# Fitting an antibody to a bacterial SH3 domain-containing protein

How can an antibody cover exposed aromatic rings while satisfying the charges and backbone groups around them? This site on a bacterial SH3 domain-containing protein mixes tryptophans and a phenylalanine with acidic side chains and an arginine. Burying the rings is generally favorable, but polar groups stripped of water need new partners.

Target sequence: METKSYLVVQAHTSAYPEPITFEKGAPLVIGEKYEGPEDWDDWFFCDTPGQRGGWVPAQLIEVINGTNARARDDYTAKELNVREGDALLGLKILNGWCWCSNPDSSESGWVPLANLRETCP

Starting antibody Fv: VH: EVQLVESGGGLVQPGGSLRLSCAASGFLIGYHVIHWVRQAPGKGLEWVASIDPYEDDISYADSVKGRFTISADTSKNTAYLQMNSLRAEDTAVYYCARQGPDEPSSPKGGMPRSYWGQGTLVTVSS VL: DIQMTQSPSSLSASVGDRVTITCRASQSNEDELAWYQQKPGKAPKLLIYSADKLQSGVPSRFSGSRSGTDFTLTISSLQPEDFATYYCQQYYDNRWTFGQGTKVEIK

Residues are numbered sequentially along each chain, not by an antibody numbering scheme. Every structure and outcome here is a computational prediction rather than a laboratory measurement. Each round mutates the running best and is compared with it.

## Round 1: Heavy-chain S105L + K108L + G109N

With S105L + K108L + G109N in CDR-H3, predicted affinity is higher. Heavy-chain K108 lies against target W43, W97 and W110 and hydrogen-bonds to target Y75. Leucine gives up that bond but keeps the tryptophan contacts, plausibly suiting them because it has no charge to bury.

Where heavy-chain G109 only grazes the surface, asparagine rests against target Y16 and hydrogen-bonds to target E79 and the A77 backbone. Heavy-chain L105 finds no steady partner, while the heavy-chain G110 backbone gains a bond to target W55. The mutations cannot be credited separately, and all three carry forward.

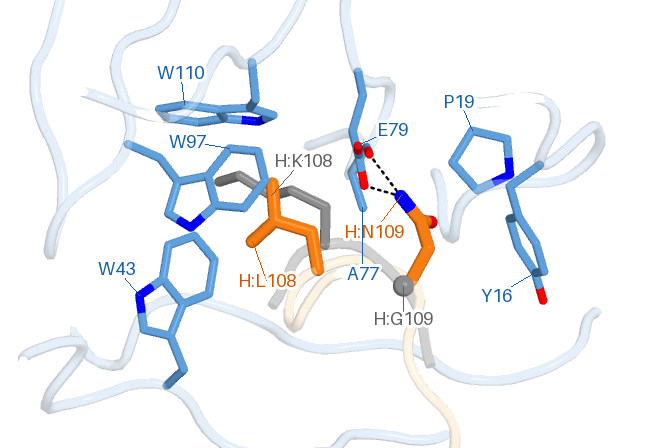
Heavy-chain K108L and G109N near target Y16, W43, E79, W97 and W110, with old side chains gray, new ones orange and target residues blue. The close-ups each come from a single predicted structure, whose polar contacts are dashed; the text counts only contacts that most of the models share.

## Round 2: Heavy-chain Y31S

Y31S in CDR-H1 leaves predicted affinity about the same. The tyrosine lies along target P49 through R52 and hydrogen-bonds to the target G50 backbone. Serine covers less, but bonds to the target Q51 backbone and retains the main-chain bond to target R52. Heavy-chain Y54 also gains contacts with target E18 and Q51, which may offset the missing ring. The running best keeps tyrosine.

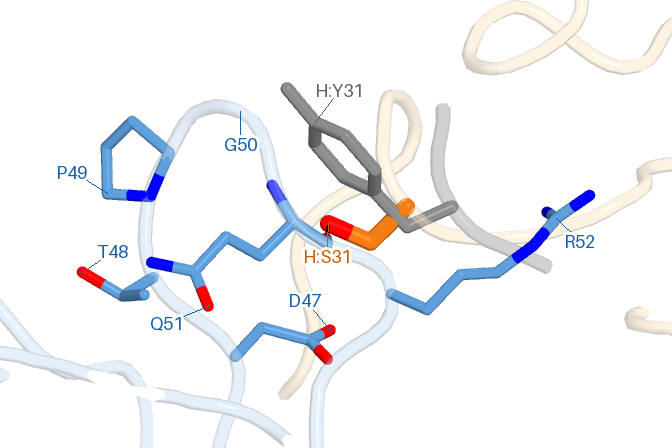
Heavy-chain Y31S beside the target segment from D47 to R52.

## Round 3: Heavy-chain L28K + Y31H

The CDR-H1 pair L28K + Y31H gives a poorer predicted binder. Heavy-chain L28 touches target V29, D47, T48 and P49, and its backbone bonds to that aspartate. Lysine retains only target V29. The new histidine contacts target D47 and R52, but neighboring heavy-chain H32 loses its hydrogen bond to target D47. A looser hold on the aspartate may be the cost, though either mutation could be responsible. Neither is kept.

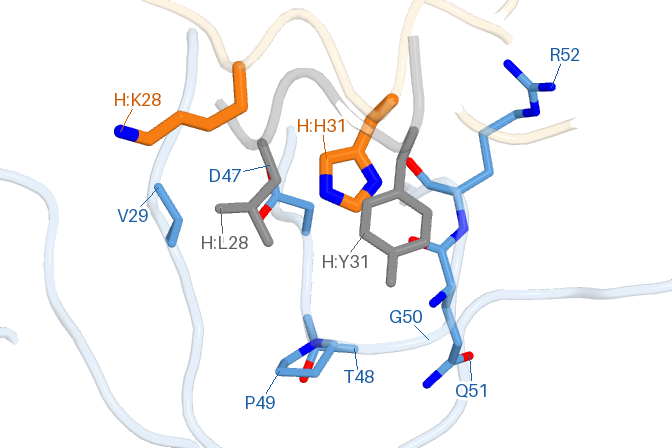
Heavy-chain L28K and Y31H with target V29 and D47 through R52.

## Round 4: Heavy-chain P112T + light-chain S56N

Predicted affinity is much lower with heavy-chain P112T + light-chain S56N. The CDR-H3 proline rests on target F45, whereas threonine makes no lasting contact. Next door, heavy-chain R113 loses its backbone bond to target E32 and its salt bridge to target E35. In CDR-L2, asparagine keeps serine's contact with target E35 and adds a hydrogen bond. Suspicion therefore falls on losing proline, whose ring offers both nonpolar surface and backbone restraint. The pair is discarded.

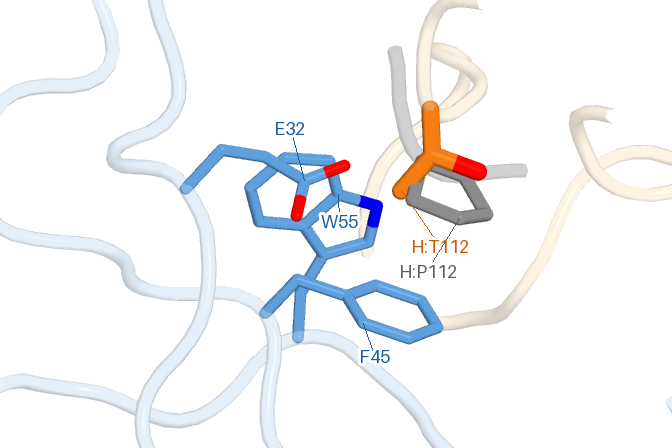
Heavy-chain P112T with target E32, F45 and W55.

## Round 5: Heavy-chain G26N + P112Y + light-chain S56T

The design bearing heavy-chain G26N + P112Y and light-chain S56T is expected to be a much weaker binder. In CDR-H1, asparagine replaces glycine's glancing contacts with a hydrogen bond to target T67, and light-chain T56 bonds to the target E35 backbone. However, heavy-chain Y112 fails to settle on target F45, and the backbone bonds from heavy-chain G110 and R113 to target W55 and E32 disappear. The new bonds apparently cannot compensate for a disturbed CDR-H3, and the running best stands.

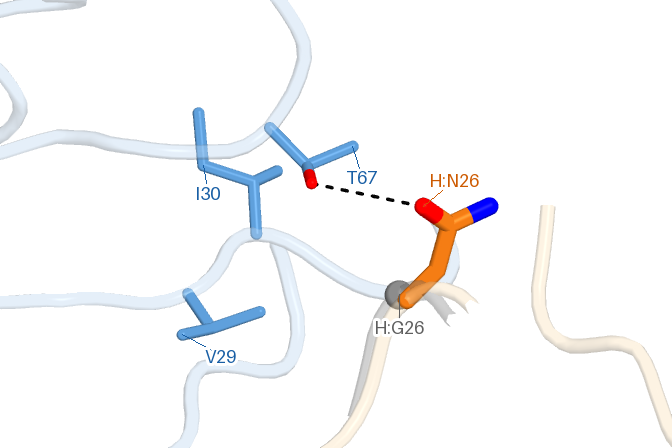
Heavy-chain G26N near target V29, I30 and T67.

## Round 6: Heavy-chain L108I + N109G

L108I + N109G in CDR-H3 lowers predicted affinity. Isoleucine still meets target W97 and W110 but misses W43, perhaps because it branches closer to the backbone. Restoring glycine removes asparagine's contact with target Y16 and its bonds to target A77 and E79. Either loss could matter, and both mutations are dropped.

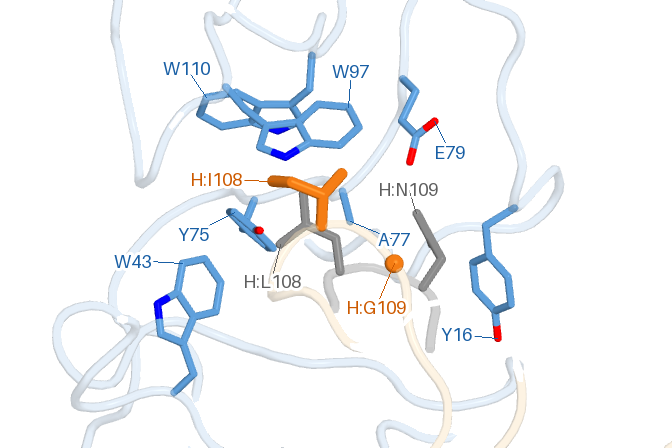
Heavy-chain L108I and N109G among target Y16, W43, A77, E79, W97 and W110.

## Round 7: Heavy-chain L108F + P112I

L108F + P112I makes a far poorer predicted binder. The original CDR-H3 residues engage the target's tryptophans and F45, respectively, but neither replacement holds a steady contact. Heavy-chain R113 also stops leaning on target E32. Since both new side chains are hydrophobic, shape or backbone geometry seems to matter beyond greasiness. The running best is unchanged.

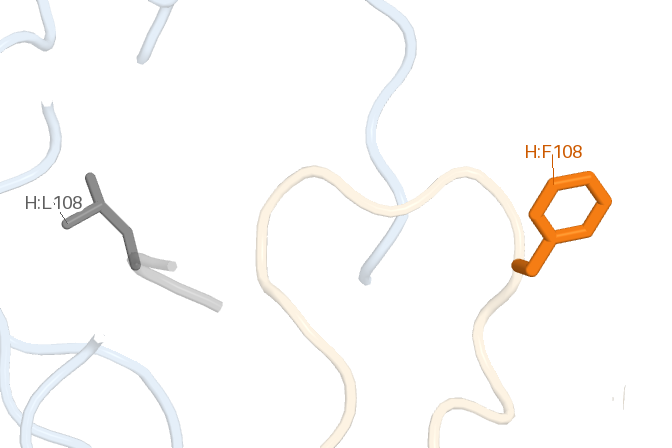
Heavy-chain L108F, with the old binder overlaid on the new pose and no target residue near enough to draw.

## Round 8: Heavy-chain E55Y + P112S

With E55Y + P112S, the antibody is expected to be a much weaker binder. Beforehand, heavy-chain E55 in CDR-H2 forms a salt bridge with target R52, and heavy-chain P112 covers target F45. Removing both the charge and the proline ring could plausibly be costly, but the mutant cannot be placed reliably on the target, so its contacts are unknown. It is set aside.

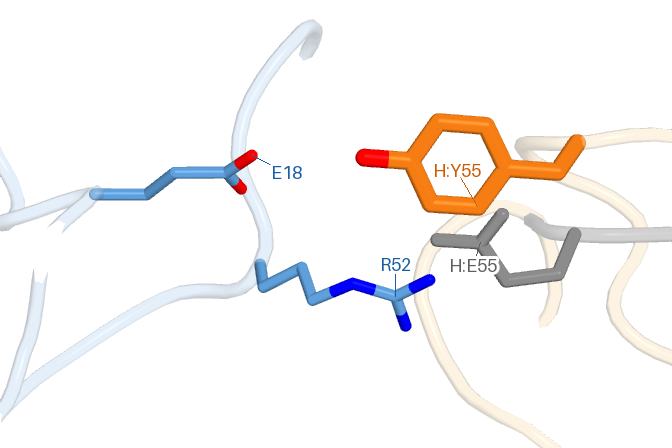
Heavy-chain E55Y with target E18 and R52.

## Round 9: Heavy-chain Y115N

Y115N yields a comparable predicted binder. This tyrosine at the end of CDR-H3 only brushes target E32, and asparagine has no steady contact, suggesting that the position contributes little to the interface. Tyrosine stays.

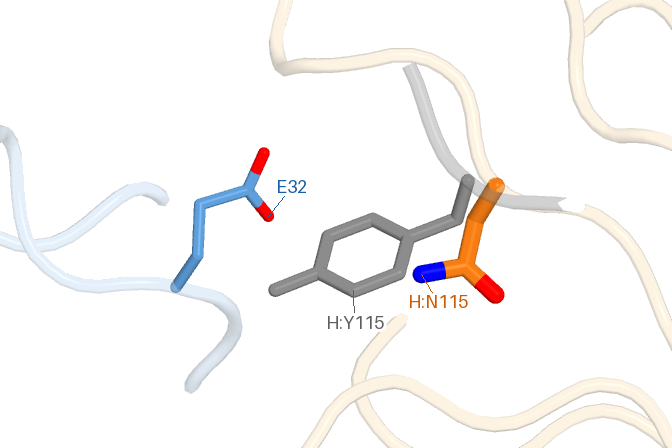
Heavy-chain Y115N beside target E32.

## Round 10: Heavy-chain P104S + G110K

P104S + G110K in CDR-H3 produces a better predicted binder. Neither proline nor serine at heavy-chain 104 steadily touches the target, and lysine makes the same backbone bond to target W55 as glycine. Heavy-chain P112 gains contact with target E32, while heavy-chain N109 loses its bond to target E79 and heavy-chain R113 its salt bridge to target E35. These contacts do not explain the improvement, which might reflect altered loop conformation. Both mutations join the running best.

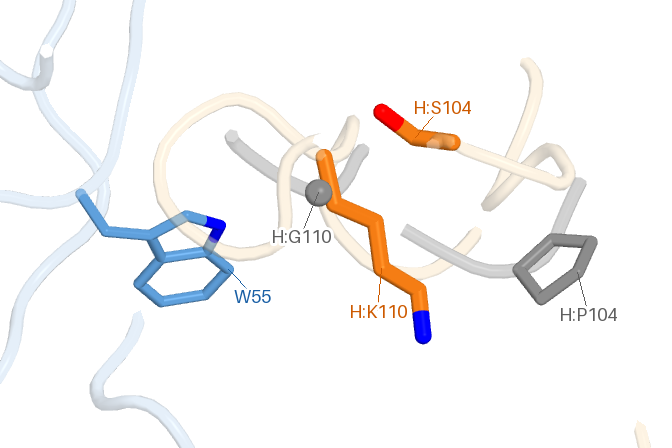
Heavy-chain P104S and G110K with target W55.

## Round 11: Heavy-chain P107E

Predicted affinity is higher after P107E in CDR-H3. Proline touches target H12, W40 and W97. Glutamate keeps the tryptophan contacts and adds a hydrogen bond from its backbone to target E79. Nearby, heavy-chain L105 pairs backbone to backbone with target A15, and heavy-chain L108 reaches target A77.

Because glutamate forms no salt bridge, the benefit may lie in the main chain: replacing proline frees an amide NH and relaxes the loop's geometry. The mutation carries forward.

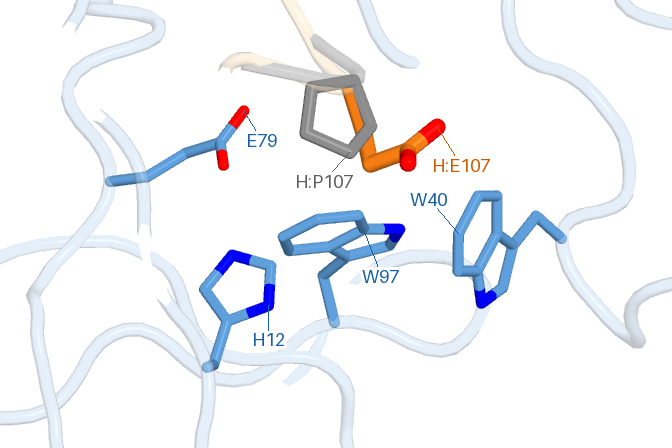
Heavy-chain P107E among target H12, W40, E79 and W97.

## Round 12: Heavy-chain F27V

The F27V variant is expected to be a weaker binder. Both side chains at this CDR-H1 position merely skim target V29 and D47, so direct contact offers no explanation. Elsewhere, heavy-chain Y31 loses its packing against target R52, and heavy-chain R113 its backbone bond to target E32. Phenylalanine may support the loop from within, and it is retained.

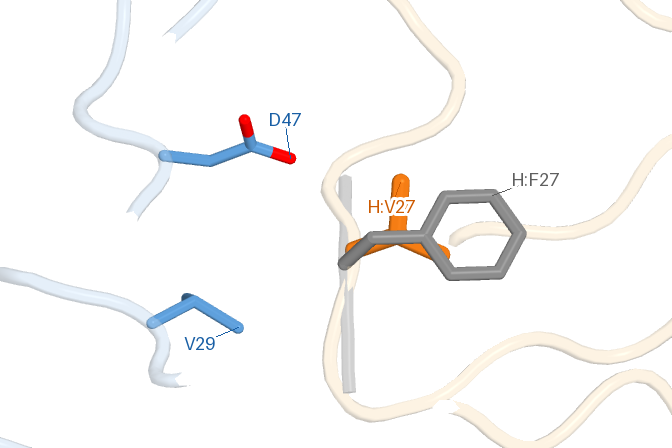
Heavy-chain F27V near target V29 and D47.

## Round 13: Heavy-chain F27H

F27H gives a poorer predicted binder. Histidine, like phenylalanine, scarcely reaches target V29 and D47. Heavy-chain Y31 again loses packing against target R52, and heavy-chain L105 loses its backbone bonds to target S14 and A15. Taken with valine, this suggests that the supporting role needs a side chain both large and nonpolar. Histidine is not adopted.

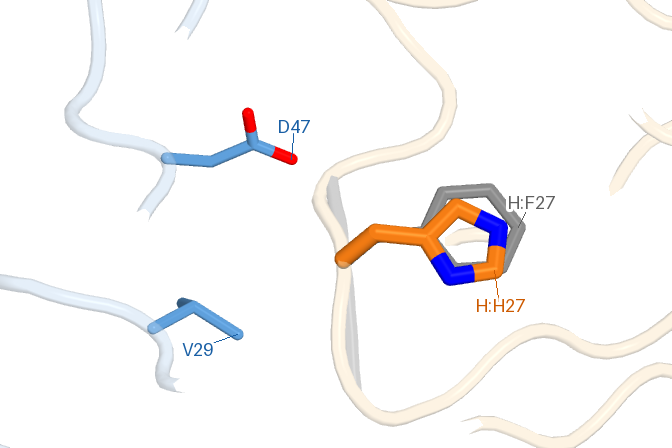
Heavy-chain F27H near target V29 and D47.

## Round 14: Heavy-chain Y31K

With Y31K, predicted affinity is far lower. Lysine abandons tyrosine's contacts with target P49 and G50, lying instead against target D47 and R52 and bonding to the target T48 and Q51 backbones. The pose shifts, with heavy-chain L28 leaving target P49 and heavy-chain H32 losing its bond to target D47.

Since serine is tolerated here, losing the ring is an insufficient explanation. A long, positive side chain beside target R52 more likely unsettles CDR-H1. The running best keeps tyrosine.

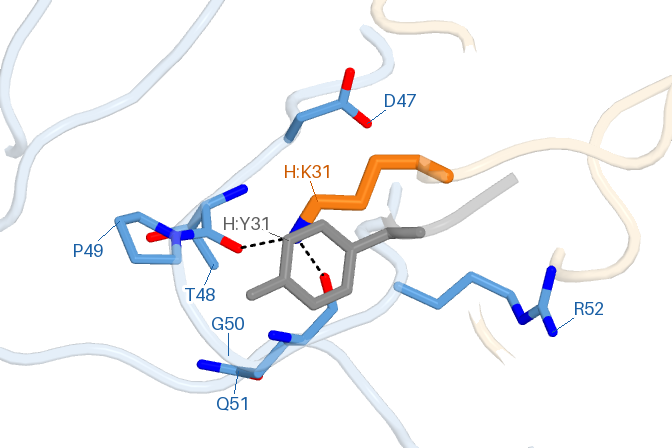
Heavy-chain Y31K along target D47 through R52.

## Round 15: Heavy-chain L28R + K110L + R113Y

L28R + K110L + R113Y results in a much poorer predicted binder. The antibody adopts a different pose, in which heavy-chain R28 forms a salt bridge with target D47 but lacks leucine's backbone bond and its contacts with target T48 and P49. In CDR-H3, heavy-chain L110 and Y113 disengage, forfeiting the backbone bonds to target W55 and E32. The new ion pair seemingly cannot repay these losses, although no single mutation can be blamed. None is kept.

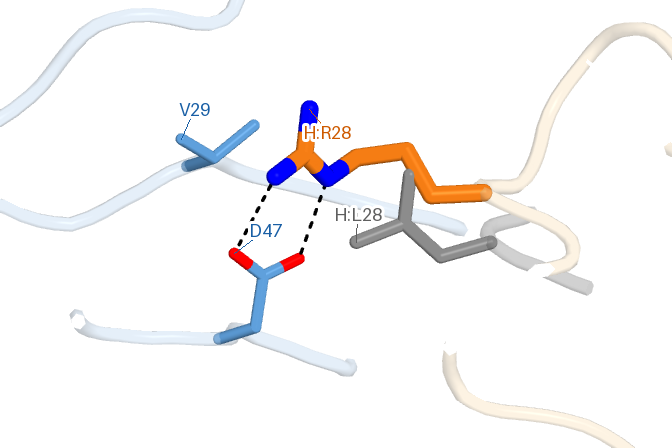
Heavy-chain L28R with target V29 and D47, the old binder overlaid on the new pose.

## The final design

The overall best comes from round 11 and carries heavy-chain P104S + S105L + P107E + K108L + G109N + G110K, all in CDR-H3. It is expected to be a much stronger binder than the starting antibody, and its interface is modelled with confidence.

Final sequence: VH: EVQLVESGGGLVQPGGSLRLSCAASGFLIGYHVIHWVRQAPGKGLEWVASIDPYEDDISYADSVKGRFTISADTSKNTAYLQMNSLRAEDTAVYYCARQGPDESLSELNKMPRSYWGQGTLVTVSS VL: DIQMTQSPSSLSASVGDRVTITCRASQSNEDELAWYQQKPGKAPKLLIYSADKLQSGVPSRFSGSRSGTDFTLTISSLQPEDFATYYCQQYYDNRWTFGQGTKVEIK

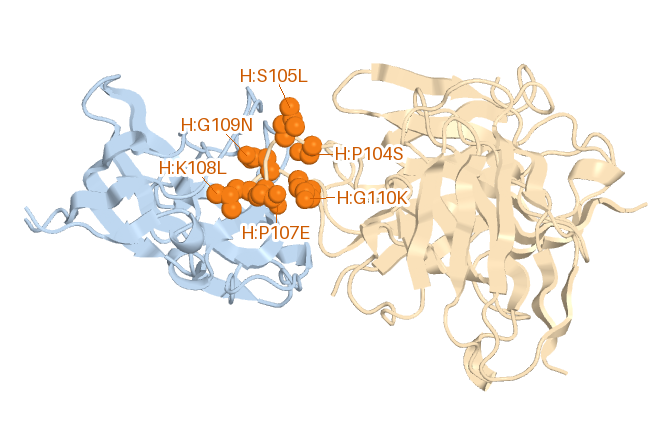
The whole final complex, with the target pale blue, the binder pale orange and side chains that differ from the start as orange spheres.

## What this target wants from a binder

The predictions favor a CDR-H3 that fits the aromatic surface while offering its backbone for hydrogen bonds. On the heavy chain, this means leucine at 108 against the target's tryptophans, together with asparagine at 109 for nearby backbone groups, and glutamate rather than proline at 107. Heavy-chain S104 and K110 are favored as a pair. Heavy-chain P112 is best left against target F45: every design replacing it has much lower predicted affinity, although none changes it alone.

In the other heavy-chain loops, the favored arrangement has a bulky, nonpolar F27, with L28 and H32 holding target D47, and tyrosine or serine at 31. Acidic heavy-chain D52 and E55 pair with target R52, while heavy-chain R98, at the base of CDR-H3, pairs with target E32.

The predictions argue against lysine at heavy-chain 31 and, less directly, against positive residues at heavy-chain 28 or isoleucine and phenylalanine at heavy-chain 108. They also disfavor gaining an isolated hydrogen bond or salt bridge at the expense of a loop's existing fit.